Nanobody variants against an Apibacter DUF1508 domain-containing protein

Target, the DUF1508 domain-containing protein from Apibacter: MFEIFKDKEGAFFFRLKEKNGQIILESDGYTQKTNCQKGISSVKRNSKNEDRFEVKQASNKKWMFSLKSGNGQLVGTSSYFDSETDAKNGVRTVMKTAPVSETVDLSK

Starting nanobody (VHH), numbered sequentially along the chain: QLQLVESGGGLVQAGGSLRLSCTASGSTFRMGWFRQGPGKEREFVAVISVNSGITYYVDSVKGRFTISRDNAKNTLYLQMNSLKSEDTAVYYCAARLFGEIDYRYWGKGTRVTVSS

The two are predicted to dock like this:
């Protein structure tokens, strides 16, 4: 399930939650909600293609992944994982869940 | 426990420049600068997404302030140019982690005083 939030500083962002409530993907901030909604649509489209994901080791030596659009723009970022295998499993989870997830707007 | 340490504040004449630094002791997802002037509420100044480098600024500092980050040093910067007396404030470095809505981690602040 996608959720749209507004922080106390007025920025909109979305996150993708699993059924157990864990957050697996989060956006950068947007100044306008409509751009945040377009970001969700972009994740749904691009998550169907494993080549749009990049798994990498962060500077803290944990693993993460990012999802990019076809033109290379970042559309979502994962949490940190203890291993490359866990990060790759996270990618598969996003690929399975994102295209079929509904959106709840909690920024209202 | 994530710690944020600011430096670079001081006294400067109007029209001058300062560069603030903030070193984080661990990984962050989004970082920013906030400020609190005399008798005012704390306000957002600039934020940056650690992974994408995308930035946002409050309107009053656009074109004068630049936020940046050195990922290798885990250090956040704020270059402040064309300083005005209304920029006088305590400047705070702040961070939030993945999945958090609000900024939970704050430095102790560094004072910037702009004299006329």
């Amino acid at each position: 399930m996608f959720e749209i939030f507004k922080d106390k500083e007025g920025a909109f962002f979305f996150r993708l939650k699993e059924k157990n409530g864990q957050i697996i993907l989060e956006s950068d901030g947007y100044t306008q909600k409509t751009n945040c909604q377009k970001g969700i649509s972009s994740v749904k489209r691009n998550s169907k293609n494993e080549d749009r994901f990049e798994v990498k080791q962060a500077s803290n030596k944990k693993w993460m992944f990012s999802l990019k659009s076809g033109n290379g723009q970042l559309v979502g970022t994962s949490s940190y994982f203890d291993s490359e295998t866990d990060a790759k499993n996270g990618v598969r989870t996003v690929m399975k869940t994102a295209p079929v997830s509904e959106t709840v707007d909690l920024s209202k | 426990q994530l710690q944020l340490v600011e430096s670079g504040g001081g006294l400067v004449q109007a029209g001058g420049s300062l560069r603030l630094s903030c070193t984080a002791s661990g990984s962050t997802f989004r970082m920013g600068w906030f400020r609190q002037g005399p008798g005012k509420e704390r306000e957002f100044v600039a934020v940056i997404s650690v992974n994408s480098g995308i930035t946002y600024y409050v309107d009053s500092v656009k074109g004068r302030f630049t936020i940046s980050r050195d990922n290798a040093k885990n250090t956040l910067y704020l270059q402040m140019n064309s300083l005005k007396s209304e920029d006088t404030a305590v400047y705070y470095c702040a961070a939030r982690l993945f999945g958090e809505i609000d900024y939970r981690y704050w430095g102790k602040g560094t004072r910037v005083t702009v004299s006329s």

Every structure and binding outcome here came from a prediction, not a measurement.

Variant 1. The F98L swap reduced predicted affinity for the target. Leucine kept binder position 98 hydrophobic but gave up the broad aromatic ring. Neither this variant nor the starting design could be placed reliably on the target, so no contact explained the drop.

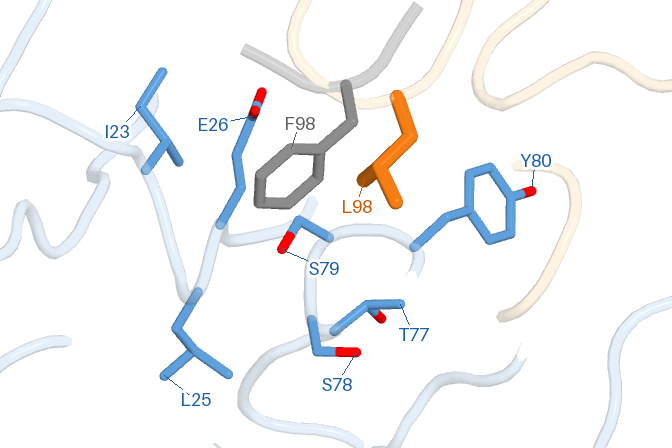
F98L with target Ile23, Leu25, Glu26 and Ser79, showing the old side chain in gray, the new one in orange and target residues in blue. These views use one predicted model apiece and draw its polar contacts as dashes; the discussion ignores those that don't recur across predictions.

Variant 2. My reading of the prediction was that F29L with S52P weakened binding. The binder lost an aromatic ring at 29 and traded a hydroxyl at 52 for proline, which restricts the backbone. The binding geometry stayed uncertain, and neither swap could be blamed alone.

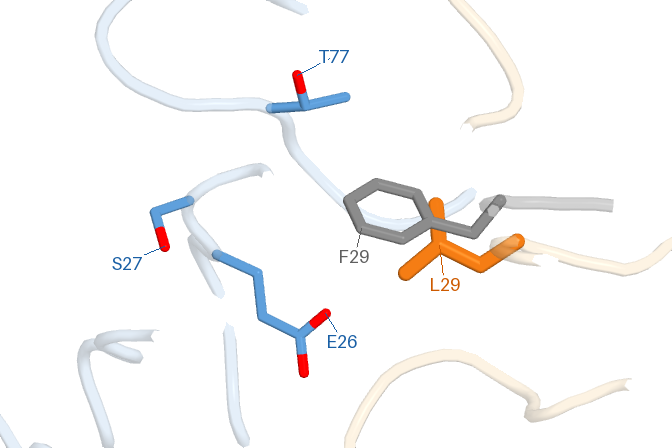
F29L beside target Glu26, Ser27 and Thr77.

Variant 3. Logged F29Y and R30E. Predicted affinity for the target: worsened. The pair added a hydroxyl to the binder's ring at 29 and reversed the charge at 30. There was no dependable model of the complex to show which mattered.

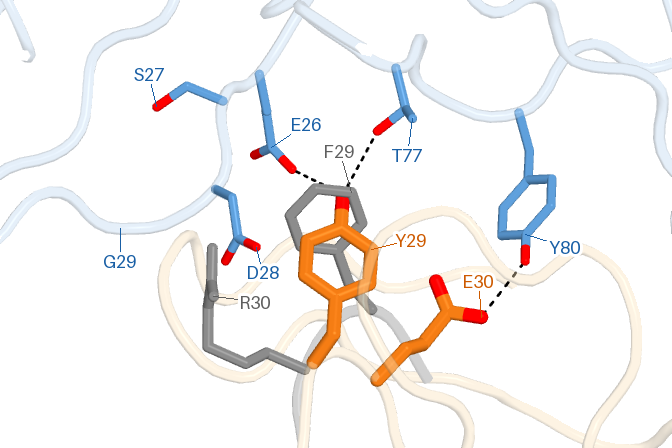
F29Y and R30E with target Glu26, Asp28, Thr77 and Tyr80.

Variant 4. With S49G and S52D present, the binder's hold on the target was predicted to loosen. Two binder hydroxyls gave way to a flexible glycine and a negatively charged aspartate. The interface was still too uncertain to supply a reason.

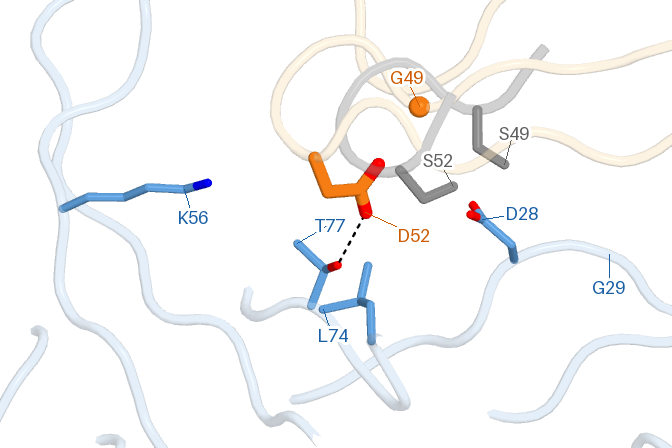
S49G and S52D with target Asp28, Gly29, Lys56, Leu74 and Thr77.

Variant 5. The S52D and D102S swaps reduced predicted affinity. Together they moved a negative charge from binder position 102 to 52. Both variants carrying Asp52 had now fared worse, but each included another swap and neither gave trustworthy contacts.

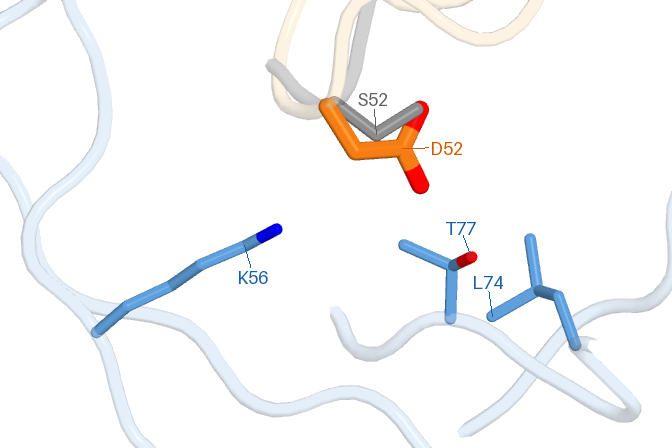
S52D near target Lys56, Leu74 and Thr77, with the old binder laid onto the new pose.

Variant 6. Going by the prediction, R30N weakened binding. A long, positive binder side chain became short and neutral. Together with variant 3, this suggested that the charge or reach of Arg30 was useful, though no target partner could be assigned. The starting sequence remained the best design so far.

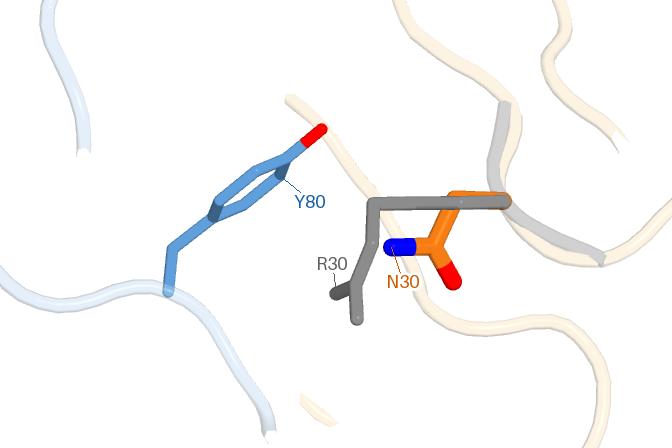
R30N and target Tyr80, with the old binder superposed on the new pose.

Variant 7. Logged S27E and Y56F. Predicted affinity for the target: improved. The binder now took up a well-defined position. Its Glu27 hydrogen-bonded to target Asn60 and lay against Asn60 and Tyr80, while its Phe56 rested on target Ala11 and Thr31. Glutamate's longer reach or the loss of the tyrosine hydroxyl may have helped, but their effects were not separated. Both swaps were carried forward.

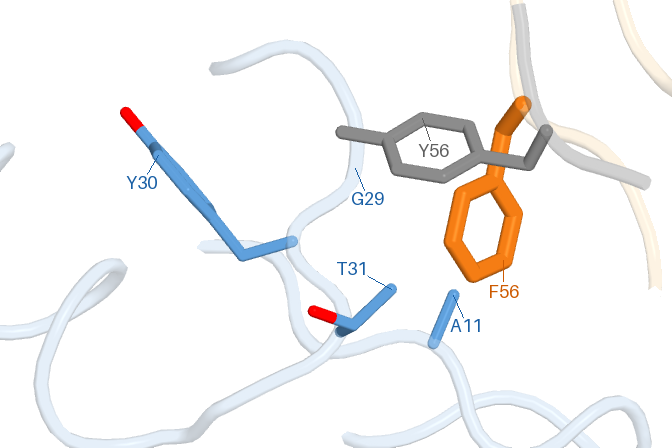
Y56F with target Ala11, Gly29, Tyr30 and Thr31.

Variant 8. With I54S present, the binder's predicted hold on the target stayed about the same. Binder Ile54 had leaned on target Asp28, and serine kept that contact while adding a hydrogen bond to it. The new bond may have roughly offset the smaller nonpolar surface. The best design so far retained Ile54.

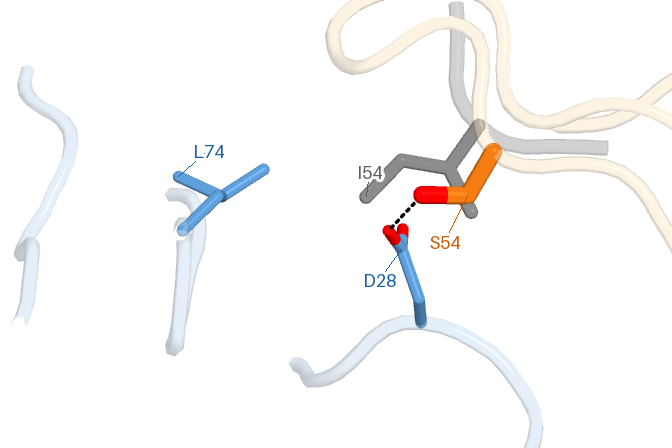
I54S beside target Asp28 and Leu74.

Variant 9. The Y103L swap enhanced predicted affinity. Binder Tyr103 had sat against target Glu9, which leucine only grazed. Elsewhere, binder Arg30 gained a salt bridge to target Asp7, and binder Ser49 exchanged its hydrogen bond to target Asp28 for simple packing. The benefit may have been indirect, with the smaller side chain letting the charged pair meet. Leu103 was kept.

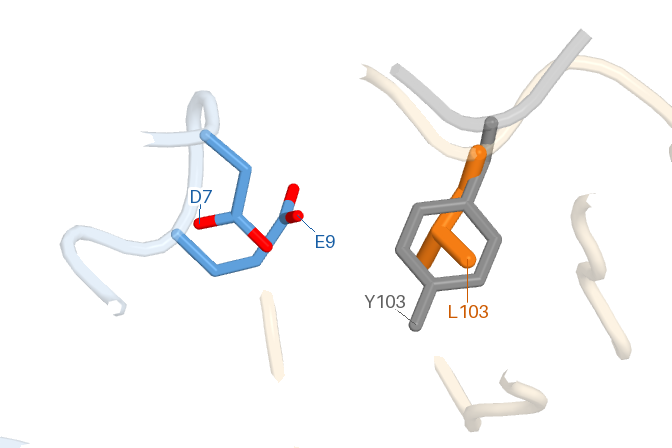
Y103L with target Asp7 and Glu9.

Variant 10. I took from the prediction that R96G with F98M greatly weakened binding. Binder Arg96 had formed a salt bridge with target Glu26, and binder Phe98 had nestled against target Ile23, Leu25, Glu26, Ser78 and Ser79. After the swaps, the binder no longer had a reliable placement. Losing a charge and a rigid ring together probably removed an anchor around Glu26, though the share of each was unknown. Neither swap was kept.

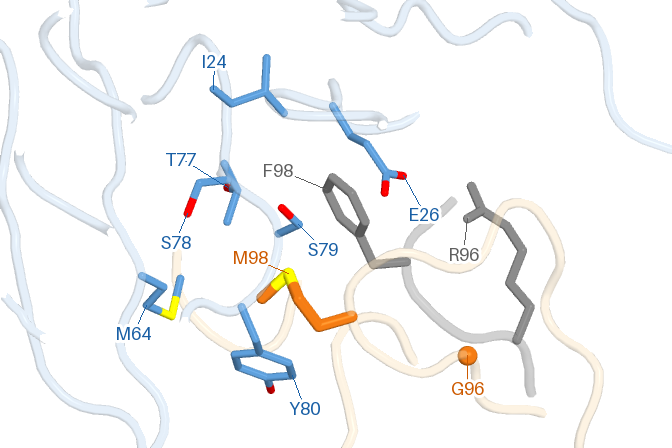
R96G and F98M with target Ile24, Glu26, Ser78 and Ser79.

Variant 11. Logged F56N and D102N. Computed affinity for the target: improved. Binder Phe56 had covered target Ala11, Gly29, Tyr30 and Thr31, whereas Asn56 made no lasting contact, and binder Ile54 came away from target Asp28. Binder Asn102, like Asp102, touched target Lys8 and hydrogen-bonded to its backbone, but it no longer put a negative charge near target Glu9. Relief of that repulsion was a plausible cause, although neither swap was tested alone. Both entered the best design so far.

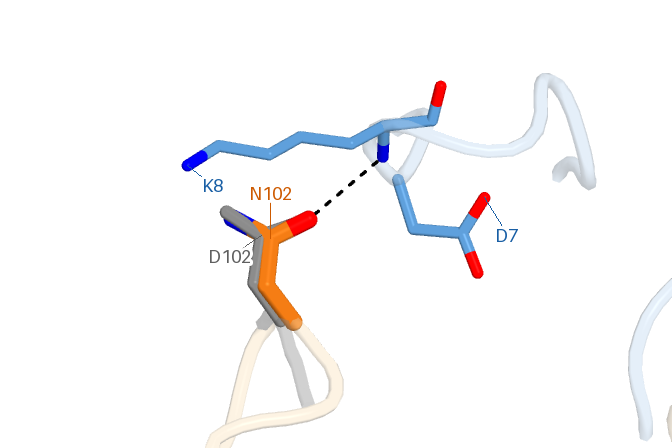
D102N beside target Asp7 and Lys8.

Variant 12. With F29S and N102D present, the modelled hold on the target loosened sharply. Binder Phe29 had pressed against target Glu26 and Thr77, while Ser29 offered only a hydrogen bond to Glu26. Binder Asp102 kept the contacts with target Lys8. Binder Glu27 switched a hydrogen bond from target Ser59 to Asn60, and at target Asp28, binder Ser49 went from packing to hydrogen bonding and Ile54 regained contact. The lost ring, the restored charge or both could have been responsible, and the pair was dropped.

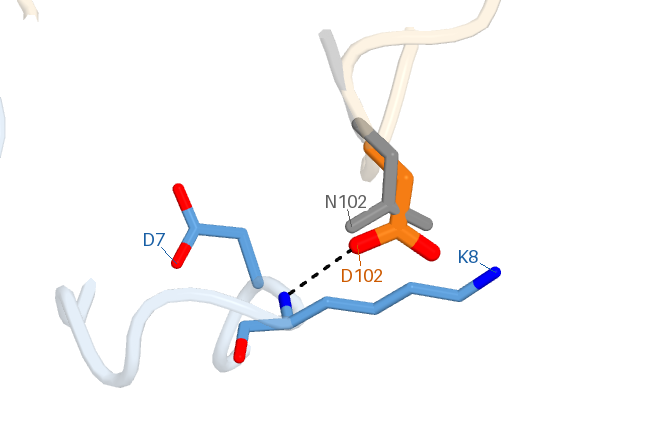
N102D beside target Asp7 and Lys8.

Variant 13. The R96H swap greatly reduced predicted affinity. Binder Arg96 had been paired with target Glu26, and with histidine the complex could not be modelled with confidence. Histidine is shorter and mostly uncharged at neutral pH, so it probably could not replace the salt bridge. This agreed with variant 10 and showed that Arg96 mattered on its own. Arginine stayed.

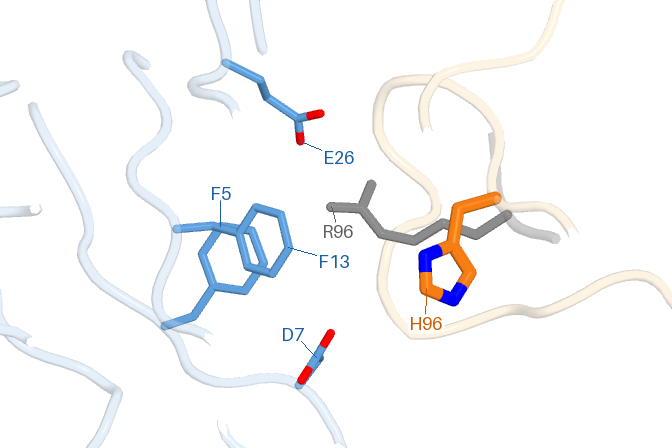
R96H with target Phe5, Asp7, Phe13 and Glu26.

Variant 14. My reading of the model was that S52Y weakened binding. Binder Ser52 had hydrogen-bonded to target Asp28. Tyrosine instead reached target Lys56, Met64, Ser66, Leu74 and Thr77, with a hydrogen bond to Ser66. Binder Arg30 gained a salt bridge to target Asp28 as binder Ser49 lost its packing there, the backbone of binder Thr28 bonded to target Tyr80, and binder Glu27 moved a bond from target Ser59 to Asn60. The bulky ring seemed to push the binder into a less favorable arrangement despite the new contacts. Ser52 was retained.

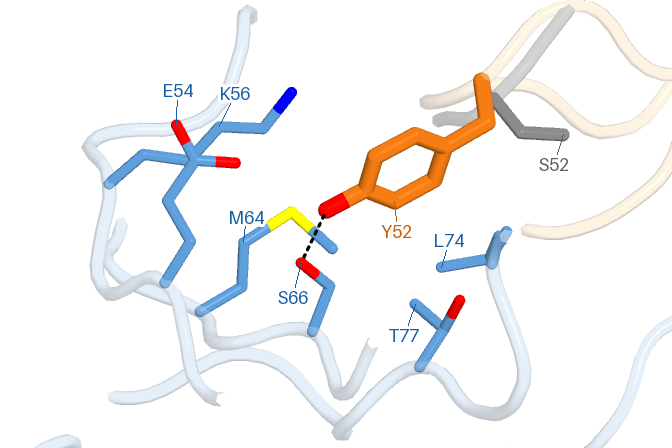
S52Y with target Lys56, Met64, Ser66, Leu74 and Thr77, the old binder overlaid on the new pose.

Variant 15. Logged E27L and G99R. Predicted affinity for the target: much worsened. Binder Glu27 had hydrogen-bonded to the side chain and backbone of target Ser59 and touched Asn60 and Tyr80, while the backbone of binder Gly99 had bonded to target Glu26. The variant found no convincing position on the target. Leucine's side chain cannot form hydrogen bonds, and arginine may have crowded a close backbone approach, so either could have done the damage. Both were discarded.

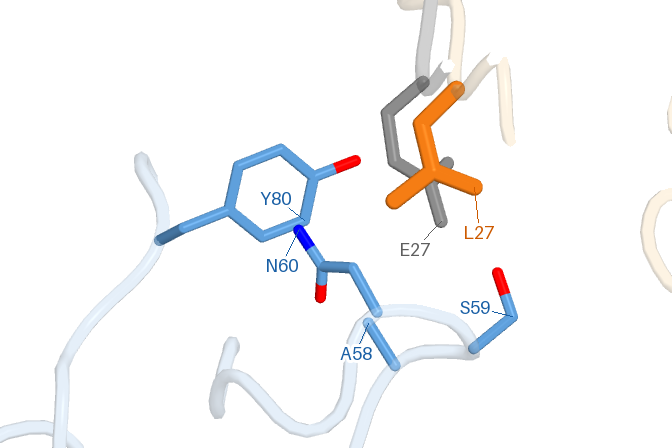
E27L with target Ala58, Ser59, Asn60 and Tyr80.

Variant 16. With I54R present, the binder's hold on the target was predicted to tighten. Binder Ile54 had only brushed target Gly29, but arginine lay along target Asp28 and formed a salt bridge with it. Binder Ser49 traded packing for a hydrogen bond to Asp28, and binder Asn51 gained one to target Thr77. Since serine at 54 had made little difference in an earlier background, charge and reach were the likely advantages. Arg54 was carried forward.

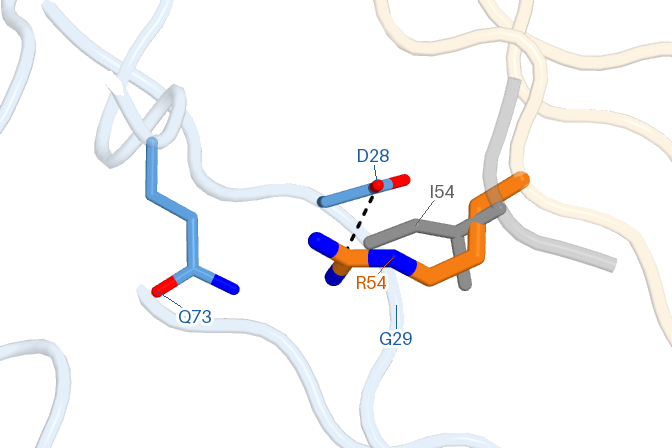
I54R with target Asp28, Gly29 and Gln73.

Variant 17. The F98L swap, now made in the best design so far, greatly reduced predicted affinity. Binder Phe98 had spanned target Ile23, Ile24, Leu25, Glu26, Ser78 and Ser79, of which leucine reached only Glu26 and Ser79. Target Asp28 also lost its hydrogen bond from binder Ser49 and its packing with binder Arg54. Leucine was apparently too small to cover the patch, in line with variant 1. Phe98 stayed.

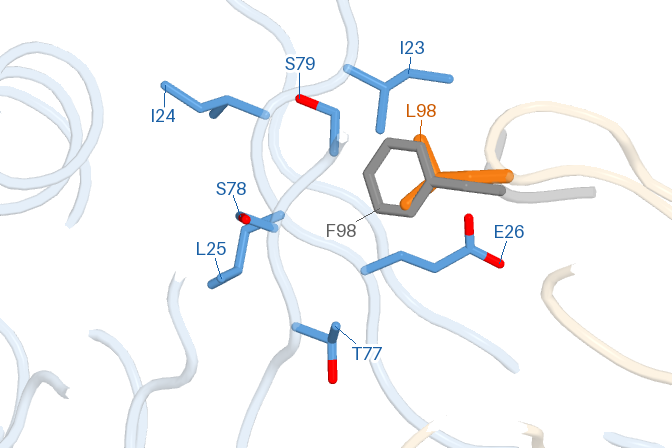
F98L with target Ile23 through Glu26 and Thr77 through Ser79.

Variant 18. Going by the prediction, F98Y weakened binding. Binder Tyr98 kept the ring's contacts with target Ile23, Glu26, Ser78 and Ser79 and added hydrogen bonds to the backbones of Leu25, Thr77 and Ser79, but it lost the packing against Ile24 and Leu25. The new bonds may not have repaid that loss and the cost of taking a hydroxyl out of water. The drop was smaller than with leucine, but Phe98 was again retained.

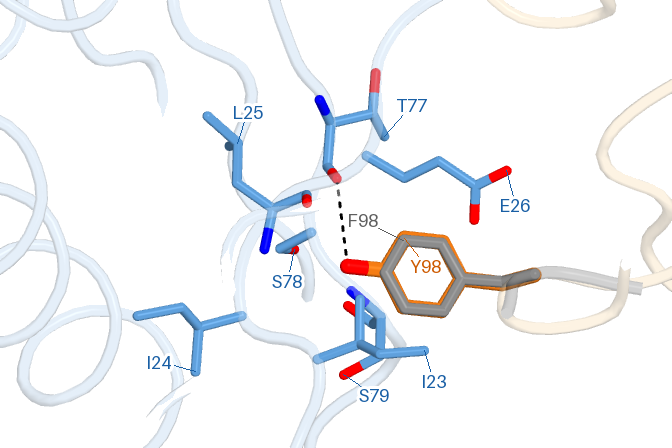
F98Y with target Ile23 through Glu26 and Thr77 through Ser79.

The best design overall was variant 16, which carried S27E, I54R, Y56N, D102N and Y103L. It was predicted to bind far better than the start, with a confidently modelled interface.

Final sequence: QLQLVESGGGLVQAGGSLRLSCTASGETFRMGWFRQGPGKEREFVAVISVNSGRTNYVDSVKGRFTISRDNAKNTLYLQMNSLKSEDTAVYYCAARLFGEINLRYWGKGTRVTVSS

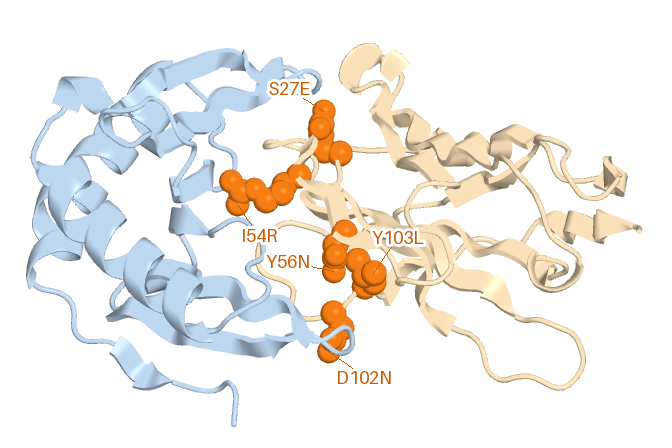
The whole final complex, with the target in pale blue, the binder in pale orange and the side chains that differ from the start as orange spheres.

The predictions favored a binder that met this target's acidic residues with arginines: binder Arg96 at target Glu26, Arg54 at Asp28 and Arg30 at Asp7. They also favored phenylalanine at binder position 98, spread across target Ile23 through Glu26, Ser78 and Ser79. Binder Phe29 and the backbone of Gly99 added contacts around target Glu26, although those positions were only changed alongside others.

Polar side chains supported this core. Binder Ser49 and Ser52 hydrogen-bonded to target Asp28, binder Asn51 to target Thr77, and binder Glu27 to target Ser59, Tyr80 and the Asn60 backbone. A neutral Asn102 on the binder held the backbone of target Lys8, leucine was preferred to tyrosine at binder position 103, and position 56 did not need a ring. Binder Phe34 and Phe44 touched target Glu9, and binder Ile101 touched target Phe5, but these were never varied.

The predictions argued against replacing binder Arg96 or Arg30, shrinking Phe98 or giving it a hydroxyl, and putting a bulky ring at 52. Less firmly, because the evidence came from paired swaps, they disfavored acidic side chains at binder positions 30, 52 and 102, all of which lay near acidic target residues.